Self-test: reading a three-helix-scale interface, one substitution at a time

The target is molybdopterin converting factor from the archaeon Thermogladius calderae, and the sequence used here may be only one domain of it. Proteins of this family help build the molybdenum cofactor.

Target sequence: MTLIVRAELVEGDIAGRLKGILEEVSKTAVDKEVGGVEVFMGVVKGRVGGFKVEKLVYTAYKEVAERVLERIAREEAEKNSLEAVVILHRLGEVRPGEATVIIVAAGRGRDEVNRATRVIIDRVKKEAPIFKLEVREDGEYWVIGDETRVKRARS

The binder is a 72-residue helical miniprotein that meets the target mainly through its first two helices.

Starting binder sequence: SVQETIFQLYSDLAAALKATSDPDIRAKILNNLKIIGTHFFDVPGDETKASLLEIFKKSDDPDAQAIYEKLK

Folding the sequences together gives this model.
Amino acid sequence: MTLIVRAELVEGDIAGRLKGILEEVSKTAVDKEVGGVEVFMGVVKGRVGGFKVEKLVYTAYKEVAERVLERIAREEAEKNSLEAVVILHRLGEVRPGEATVIIVAAGRGRDEVNRATRVIIDRVKKEAPIFKLEVREDGEYWVIGDETRVKRARS
Amino acid sequence: SVQETIFQLYSDLAAALKATSDPDIRAKILNNLKIIGTHFFDVPGDETKASLLEIFKKSDDPDAQAIYEKLK
């Protein structure tokens, strides 16, 4: 069995991990029917609602969140007959332009990897116990959906 | 600490749930409360646990009802 299913919360840079992941996936591909590899990289927006974003802060119990992410990766790999799914997610402070999440999906072709990547992104946002605080020039906001925020109360 | 973040998030979400009637926003708030209830129910203190259970008990969301029944 050579299925790659891996999820990790990383306190540091995740973009620099991508080359090694792709090399690992390519090595697996020589013995498998892999004709497509898709990478999604989420980045911190520099502005939201006309306000400058100073940073995002991701909070999680690392092991709990990794278990949920790995389950998502495994389920979607099986559902879409993929040979690899890797999810890297930032933990802690992340600045504008930095990567927040990387998803790598590898499978037979374009249709499988596109479909799976879209679903994995949606499931990570909806199911993962990773809490996102957006620090803007005008306040701090819990991000609870793509366009939905709840202002953090200050004392 | 992570515990302090979960408590503050819960507090802000509970207040927002009371303050908004928009169904889409309420659903997103409830989703985040369900995540807390599913993974971190034992982390909040007893008062927070009771408040979460009351929210889930009163919700018409099937997943929230399932969490309530499991943890009540």

The site on the target mixes greasy and polar ground. Strand residues Thr59, Phe131, Trp142, Arg149, Val150 and Lys151 form part of it. Loops add Tyr61, Pro129, Ile144, Thr148 and Arg152, among others, and helices contribute Val64, Val68, Arg71, Lys126 and Glu127. Structures and outcomes alike are computed from models and interface scores, not measured in any experiment. Each step below is compared with the current lead, the best design so far; try to answer before reading on.

Q: In the starting design, helix 2 of the binder places Phe40 against target Tyr61, Val64, Pro129 and Phe131. Ile29 only grazes Ile144, Asn31 hydrogen-bonds to the backbone of Lys126, and Asp63 on helix 4 touches nothing steadily. Would p.Ile29Ser + p.Asn31His + p.Phe40Val + p.Asp63Glu leave the binder binding the target any differently from the current lead?

A: Yes, more strongly, by prediction, and the set becomes the current lead. Val40 keeps only Tyr61, while His31 holds its hydrogen bond and also rests against Lys126. The smaller Val40 may allow a better fit nearby, but four substitutions arrive together and none can be credited alone.

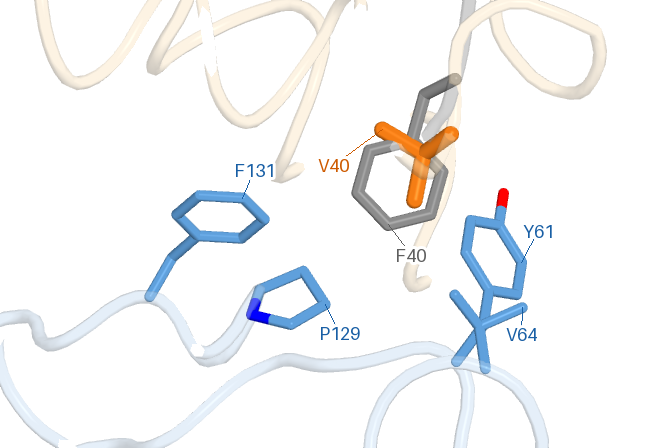
Close-up of p.Phe40Val, with the old side chain gray, the new one orange, and target Tyr61, Val64, Pro129 and Phe131 blue. These views use one predicted model apiece and draw its polar contacts as dashes; the description keeps to bonds found in a majority of the models.

Q: On helix 1, Leu9 lies against target Phe131 and Trp142. Asp12 hydrogen-bonds to Trp142 and to the backbone of Ala153, and also touches Arg152. Would you please say where the p.Leu9Asn + p.Asp12Leu variant stands relative to the current lead in binding the target?

A: Far behind it, according to the model, so the lead is unchanged. No trustworthy placement emerges for the pair, so there are no new contacts to read. A likely reason is that polarity is swapped at both places: a polar group faces greasy residues, and a greasy one sits where hydrogen bonds were made.

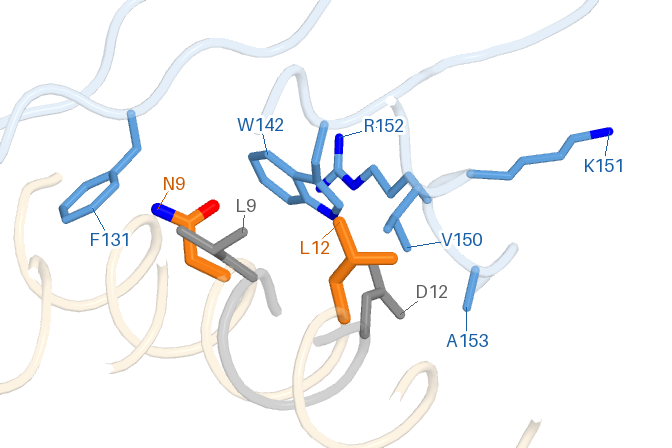
Close-up of p.Leu9Asn and p.Asp12Leu, laid onto the earlier design's pose, with target Phe131, Trp142, Val150, Lys151, Arg152 and Ala153.

Q: Val2, at the start of helix 1, nestles against target Thr59 and Tyr61, while Ser29 on helix 2 grazes Ile144 and Val150. Rate p.Val2Arg + p.Ser29Pro as positive, negative or null for affinity.

A: Strongly negative, most likely; the lead stays. Arg2 gains a salt bridge with target Glu11 but gives up Val2's contacts, and Pro29 meets Ile144. Elsewhere Ile6 loses Phe131 and Leu13 loses Val150. Proline fits poorly inside a helix, which may contribute, though the two effects are not separated.

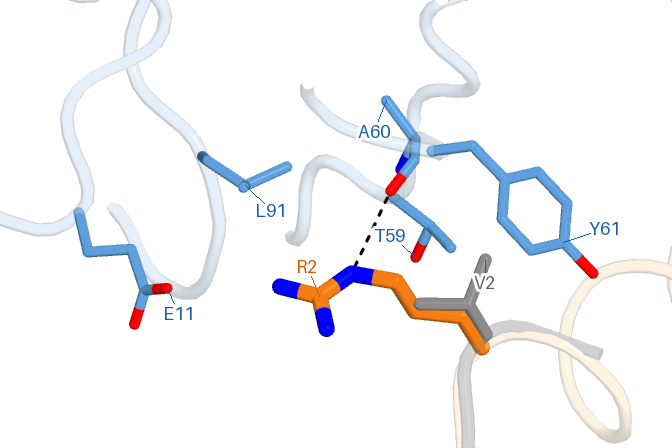
Close-up of p.Val2Arg, with target Glu11, Thr59, Ala60, Tyr61 and Leu91.

Q: All four of these positions are on helix 2. Lys28 touches target Ile144, Gly145 and Thr148 and hydrogen-bonds to Thr148; His31 bonds to the backbone of Lys126 and rests on it; Gly37 is free of the target; Val40 meets Tyr61. Would p.Lys28Arg + p.His31Asn + p.Gly37Ala + p.Val40Phe leave the binder binding any differently from the current lead?

A: No, essentially no differently, the prediction says, and the lead is kept. Arg28 keeps the packing but not the hydrogen bond, Asn31 keeps its bond to Lys126, and Phe40 regains Val64, Pro129 and Phe131. Gains and losses may cancel; the contacts do not settle it.

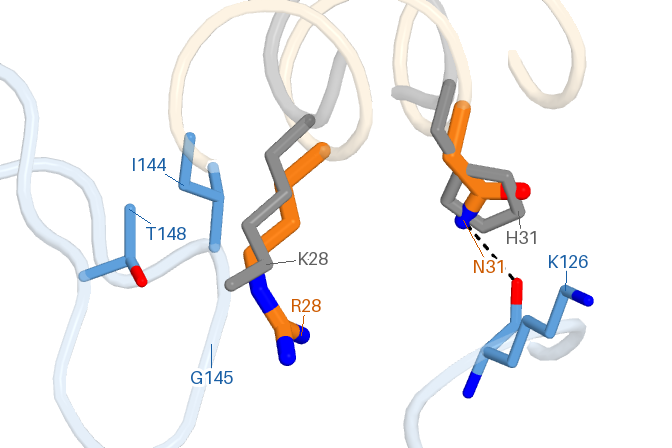
Close-up of p.Lys28Arg and p.His31Asn, with target Lys126, Ile144, Gly145 and Thr148.

Q: Leu9 still covers target Phe131 and Trp142, and Ala16, further along helix 1, sits on Val150. Where does the p.Leu9Gly + p.Ala16Ile variant stand relative to the current lead in binding the target?

A: Far behind, as modelled, and it is not carried forward. Ile16 still reaches Val150, but Gly9 scarcely meets Phe131 or Trp142, and Thr5 loses Trp142 too. Glycine has no side chain to cover those aromatic residues, which probably matters here.

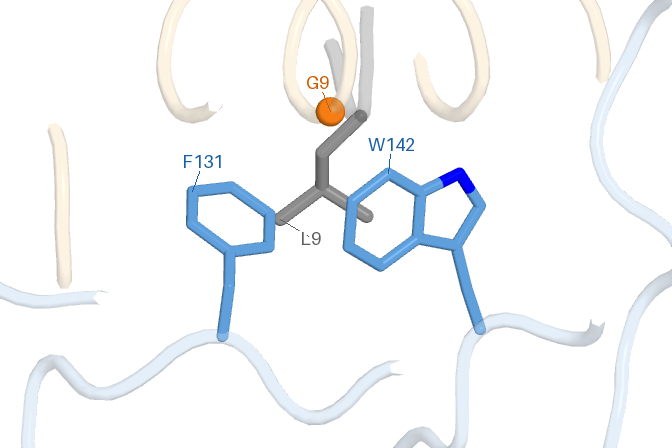
Close-up of p.Leu9Gly, with target Phe131 and Trp142.

Q: Leu9 faces target Phe131 and Trp142; Asp12 hydrogen-bonds to Trp142 and to the backbone of Ala153, and lies beside Arg152. Rate p.Leu9Ile + p.Asp12Met as positive, negative or null for affinity.

A: Negative, most likely, and the current lead remains. Ile9 keeps both of Leu9's contacts. Met12 touches Trp142 and Val150 but makes neither hydrogen bond, and Leu13 and Ala16 lose Val150. Since methionine's side chain cannot replace an acid's hydrogen bonds, position 12 is the likelier source of the loss.

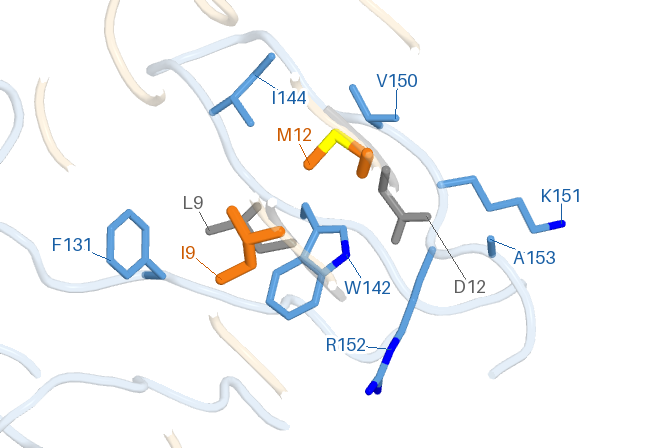
Close-up of p.Leu9Ile and p.Asp12Met, with target Phe131, Trp142, Ile144, Val150, Lys151, Arg152 and Ala153.

Q: On helix 2, His31 bonds to the backbone of target Lys126 and packs there, and Ile36 presses on Phe131. Would p.His31Trp + p.Ile36Tyr leave the binder binding the target any differently from the current lead?

A: Yes, much more weakly, by prediction; the lead holds. Trp31 still covers Lys126 but loses the hydrogen bond, Tyr36 finds no steady partner, and Ile35 also leaves Phe131. Bulkier rings may fit badly in this stretch, but the step cannot say which one does the harm.

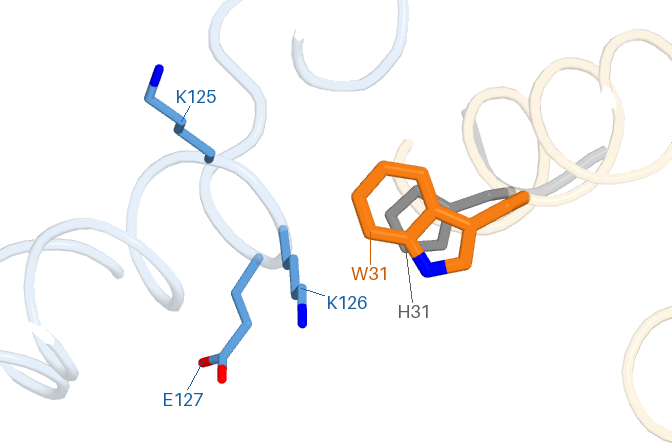
Close-up of p.His31Trp, with target Lys125, Lys126 and Glu127.

Q: Ile25, early in helix 2, brushes target Ile144, Thr148 and Val150. His39, near the other end, lies on Val68 and Pro129. Where would you place the p.Ile25His + p.His39Phe variant relative to the current lead in binding the target?

A: Far behind it, the model suggests, so nothing changes in the lead. His25 has no steady contact and Phe39 keeps only Pro129. Asp24 also loses its hydrogen bond to Thr148. Replacing a greasy side chain with a polar one at position 25 may hurt, though the share of each substitution is unknown.

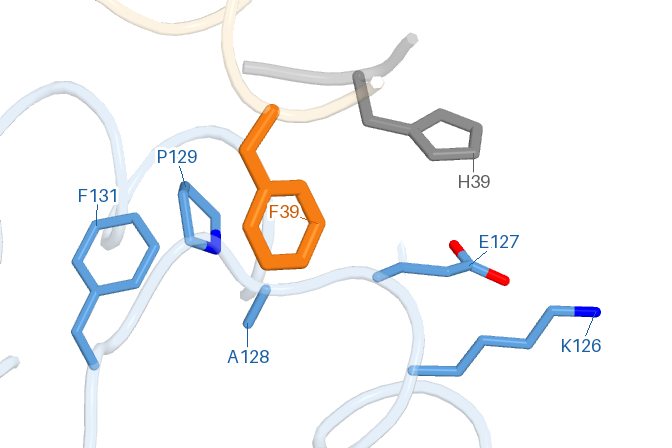
Close-up of p.His39Phe, with the old binder laid onto the new pose and target Lys126, Glu127, Ala128, Pro129 and Phe131.

Q: Val43, late in helix 2, touches target Tyr61, and Leu71, near the end of helix 4, has no steady contact with the target. Rate p.Val43Lys + p.Leu71Asn as positive, negative or null for affinity.

A: Positive, most likely, and both substitutions join the current lead. Lys43 still lies against Tyr61, Asn71 remains clear of the target, and Asn32 gains a hydrogen bond to the backbone of Ile144. A long lysine chain can cover an aromatic ring while its charge stays in water, but the gain is shared by the pair.

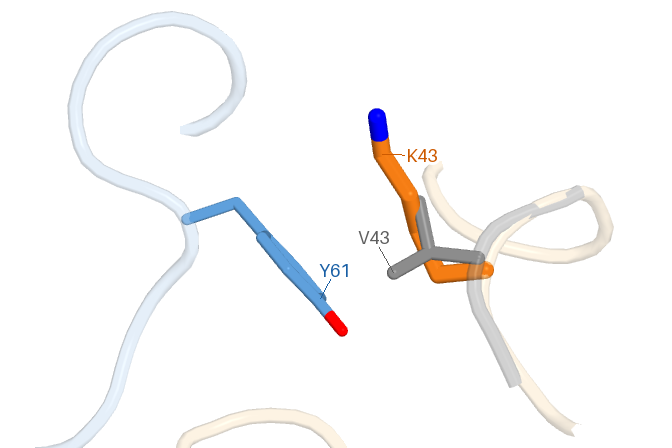
Close-up of p.Val43Lys, with target Tyr61.

Q: Leu9 is set against target Phe131 and Trp142, and His39 against Val68 and Pro129. Would p.Leu9Tyr + p.His39Met leave the binder binding the target any differently from the current lead?

A: Yes, far more weakly, as predicted, and the lead stands. Tyr9 keeps its partners and adds Ile144; Met39 reaches Val64, Pro129 and Phe131. Yet Val40 and Lys43 both lose Tyr61. The larger ring at position 9 may be hard to fit, but the local contacts alone do not explain so large a drop.

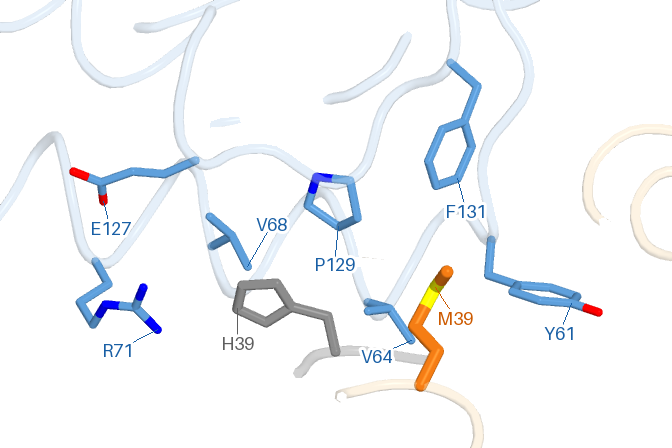
Close-up of p.His39Met, with target Tyr61, Val64, Val68, Arg71, Glu127, Pro129 and Phe131.

Q: Asp12 bonds to target Trp142 and the backbone of Ala153. Across on helix 2, Asn32 bonds to the backbone of Ile144 and packs on it. Where does the p.Asp12Leu + p.Asn32His variant stand relative to the current lead in binding the target?

A: Far behind, in the computed ranking, and the lead is retained. The model gives no reliable placement, so new contacts cannot be described. Leucine cannot make Asp12's side-chain hydrogen bonds, a probable part of the loss; the effect of His32 is not isolated.

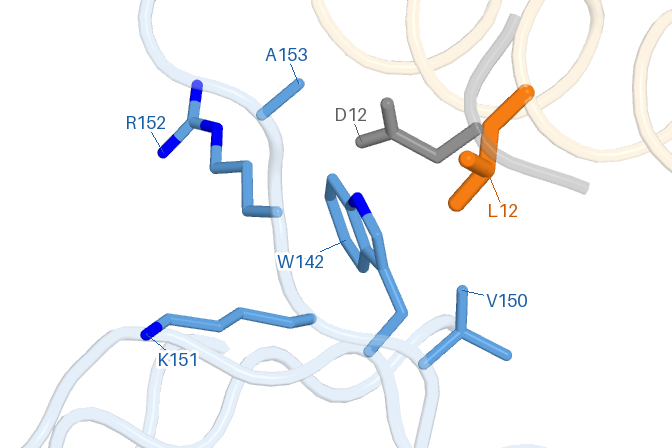
Close-up of p.Asp12Leu, with target Trp142, Val150, Lys151, Arg152 and Ala153.

Q: Leu13 on helix 1 packs against target Ile144 and Val150, and Lys43 on helix 2 lies on Tyr61. Rate p.Leu13Lys + p.Lys43Val as positive, negative or null for affinity.

A: Strongly negative, most likely; the lead is untouched. Again no dependable pose appears. Val43 was already present in an earlier lead, so suspicion falls on Lys13, whose charge would sit among greasy target residues. That remains an inference.

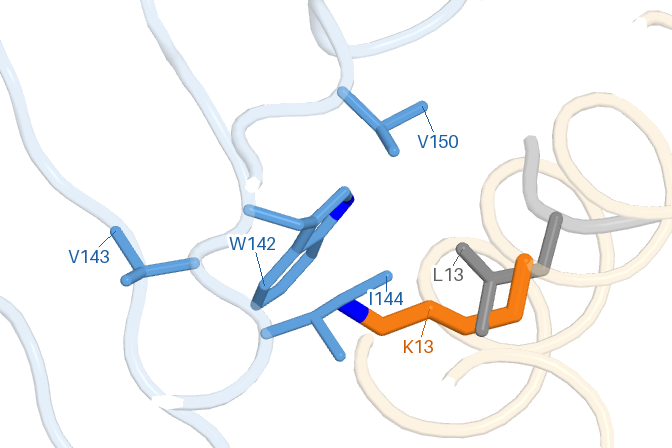
Close-up of p.Leu13Lys, with target Trp142, Val143, Ile144 and Val150.

Q: Ile25 lightly touches target Ile144, Thr148 and Val150, and Val40 meets Tyr61. Would p.Ile25Trp + p.Val40Leu leave the binder binding the target any differently from the current lead?

A: Yes, much more weakly, the model predicts, so the pair is dropped. Trp25 gains real contact with Trp142, Ile144, Thr148 and Val150 and a hydrogen bond to the backbone of Trp142, while Leu40 keeps Tyr61. But the whole binder shifts, and Val2 loses all its partners. Tryptophan's bulk may force that shift.

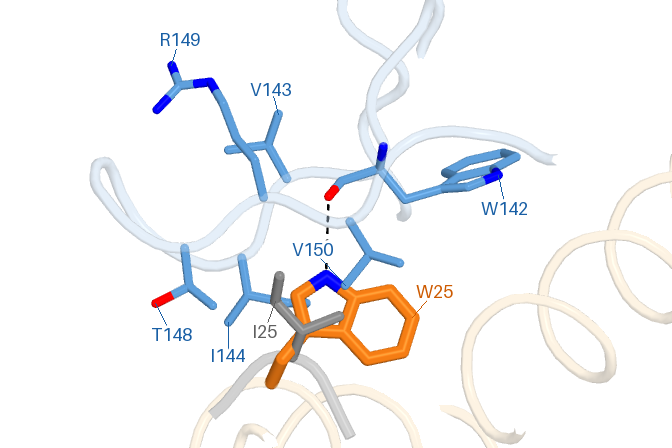
Close-up of p.Ile25Trp, with the old binder laid onto the new pose and target Trp142, Val143, Ile144, Thr148, Arg149 and Val150.

Q: Lys28 touches target Ile144, Gly145 and Thr148 and hydrogen-bonds to Thr148. Pro44, in the loop after helix 2, has no steady contact. Where does the p.Lys28Asp + p.Pro44Leu variant stand relative to the current lead in binding the target?

A: Ahead of it, by prediction, and it becomes the new current lead. Asp28 keeps Ile144, Thr148 and the hydrogen bond, losing only Gly145; Leu44 still touches nothing steadily. Gln8 gains a hydrogen bond to Arg152. An acid may suit a site with several basic residues, though Leu44 could also contribute.

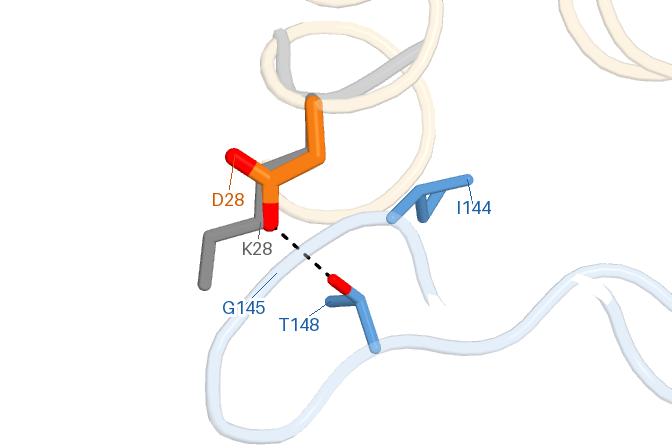
Close-up of p.Lys28Asp, with target Ile144, Gly145 and Thr148.

Q: Ile6 on helix 1 sits against target Tyr61 and Phe131, and Asn32 bonds to the backbone of Ile144 while packing on it. Rate p.Ile6Glu + p.Asn32Leu as positive, negative or null for affinity.

A: Strongly negative, most likely, and the lead is kept. Glu6 still touches both aromatic residues, and Leu32 packs on Phe131 and Ile144 but loses the hydrogen bond. Placing a charge against aromatic rings is probably costly, even with the contacts preserved; losing Asn32's bond may add to it.

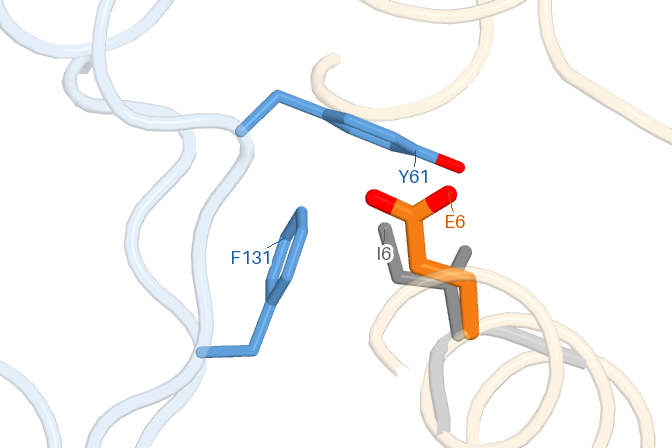
Close-up of p.Ile6Glu, with target Tyr61 and Phe131.

Q: Leu9 covers target Phe131 and Trp142, and Lys43 rests on Tyr61. Would p.Leu9Arg + p.Lys43Glu leave the binder binding the target any differently from the current lead?

A: No, essentially no differently, as modelled, and the lead is not replaced. Arg9 keeps both aromatic partners and adds a hydrogen bond to the backbone of Val143; Glu43 stays on Tyr61. Arginine's long chain can probably cover the rings while its charged end finds a polar partner.

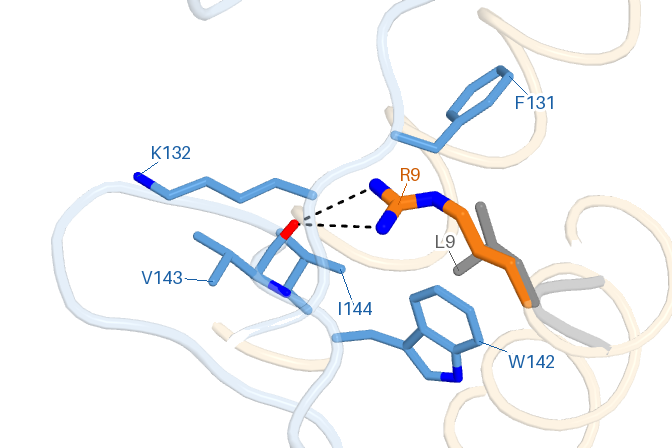
Close-up of p.Leu9Arg, with target Phe131, Lys132, Trp142, Val143 and Ile144.

Q: Gln8 on helix 1 packs on target Trp142 and Arg152, with hydrogen bonds to Arg152 and the backbone of Ala153. Lys43 lies on Tyr61. Where does the p.Gln8Glu + p.Lys43Tyr variant stand relative to the current lead in binding the target?

A: Level with it, the prediction says, so the lead remains. Glu8 forms a salt bridge with Arg152 but gives up its other contacts, and Tyr43 adds Val64 to Tyr61. The new charge pairing may roughly offset what is lost.

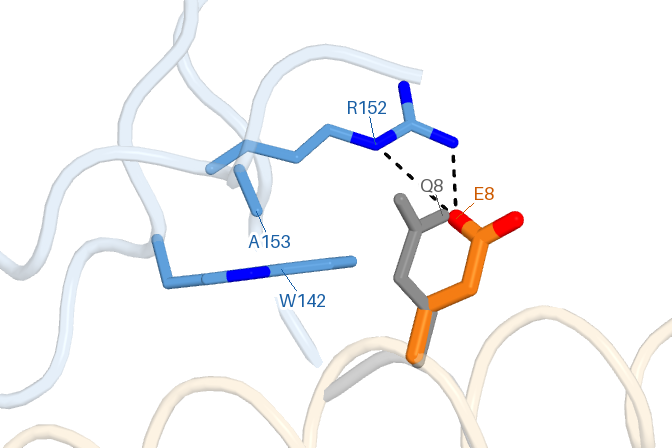
Close-up of p.Gln8Glu, with target Trp142, Arg152 and Ala153.

Q: Leu9 meets target Phe131 and Trp142; Leu13 meets Val150; Ile35 on helix 2 meets Glu127, Pro129 and Phe131; Lys43 meets Tyr61. Rate p.Leu9Met + p.Leu13Ala + p.Ile35Met + p.Lys43Met as positive, negative or null for affinity.

A: Strongly negative, most likely, and the lead holds. Met9 and Met43 keep their partners, but Ala13 touches nothing steadily, and Met35 trades Pro129 and Phe131 for Ala128. Lost greasy cover at 13 and 35 is the likely cause, with no way to divide it.

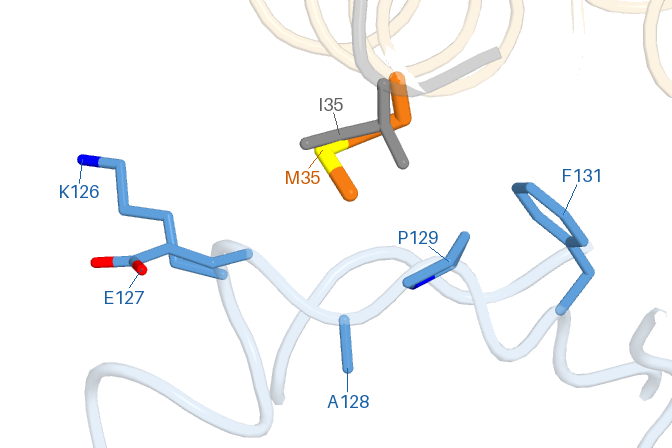
Close-up of p.Ile35Met, with target Lys126, Glu127, Ala128, Pro129 and Phe131.

Q: Asp12 bonds to target Trp142 and the backbone of Ala153 and packs beside Arg152; Val40 touches Tyr61. Would p.Asp12Asn + p.Val40Ala leave the binder binding the target any differently from the current lead?

A: No, essentially no differently, by prediction, and the lead is unchanged. Asn12 keeps both hydrogen bonds and loses only the packing on Arg152, while Ala40 still reaches Tyr61. This suggests that hydrogen bonding matters more than negative charge at position 12.

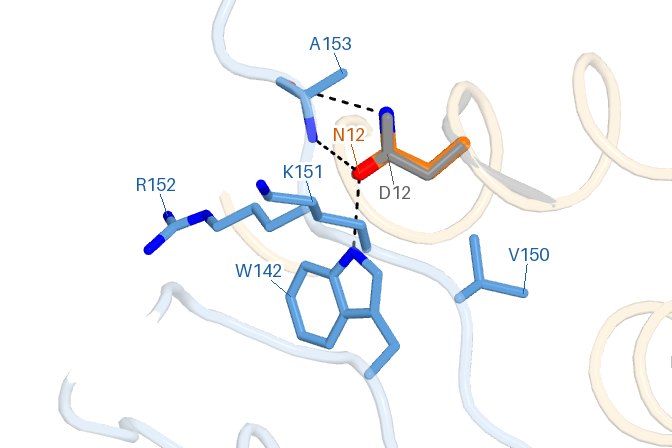
Close-up of p.Asp12Asn, with target Trp142, Val150, Lys151, Arg152 and Ala153.

The overall best is therefore the lead set by p.Lys28Asp + p.Pro44Leu, built on the two earlier sets that were carried forward. It is predicted to be far better than the starting design, with a confidently modelled interface.

Final binder sequence: SVQETIFQLYSDLAAALKATSDPDIRADSLHNLKIIGTHVFDKLGDETKASLLEIFKKSDDPEAQAIYEKNK

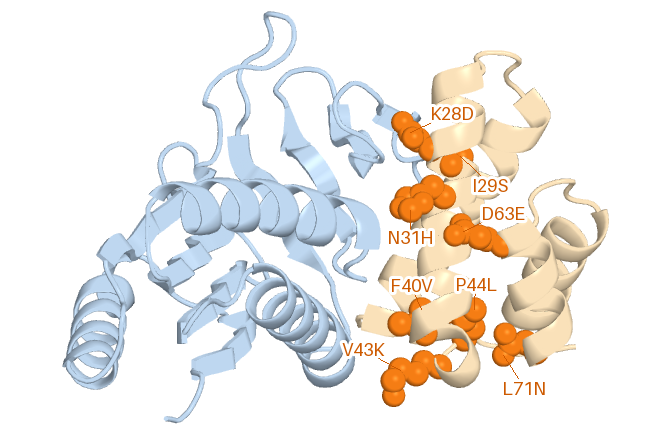
The whole final complex, with the target pale blue, the binder pale orange, and the side chains that differ from the start shown as orange spheres.

What does this target want from a binder? The predictions favor a greasy face on helix 1: Val2 on Thr59 and Tyr61, Ile6 on Tyr61 and Phe131, and Leu13 on Val150. Charge at 6 or 13, or a side chain cut back to alanine at 13, appears only in variants that fall far behind. Position 9 needs a side chain that covers Phe131 and Trp142; leucine does so, and arginine seems tolerated, whereas glycine and asparagine appear only in much weaker variants.

Position 12 wants a side chain that hydrogen-bonds to Trp142 and the backbone of Ala153. Aspartate and asparagine both serve, while every variant with leucine or methionine there falls behind. At position 8, glutamine or glutamate can engage Arg152.

On helix 2, the predictions favor Asp28 near Thr148, a hydrogen-bonding residue such as histidine or asparagine at 31, Asn32 on the backbone of Ile144, and isoleucine at 35 and 36 near Phe131. Large rings at 25, 31 or 36 are best avoided, as is replacing His39 with phenylalanine or methionine, though each was tried only alongside another substitution. Positions 40 and 43, both on Tyr61, are more forgiving: several sizes at 40, and lysine, glutamate or tyrosine at 43, appear in variants that hold level with the lead or form part of it.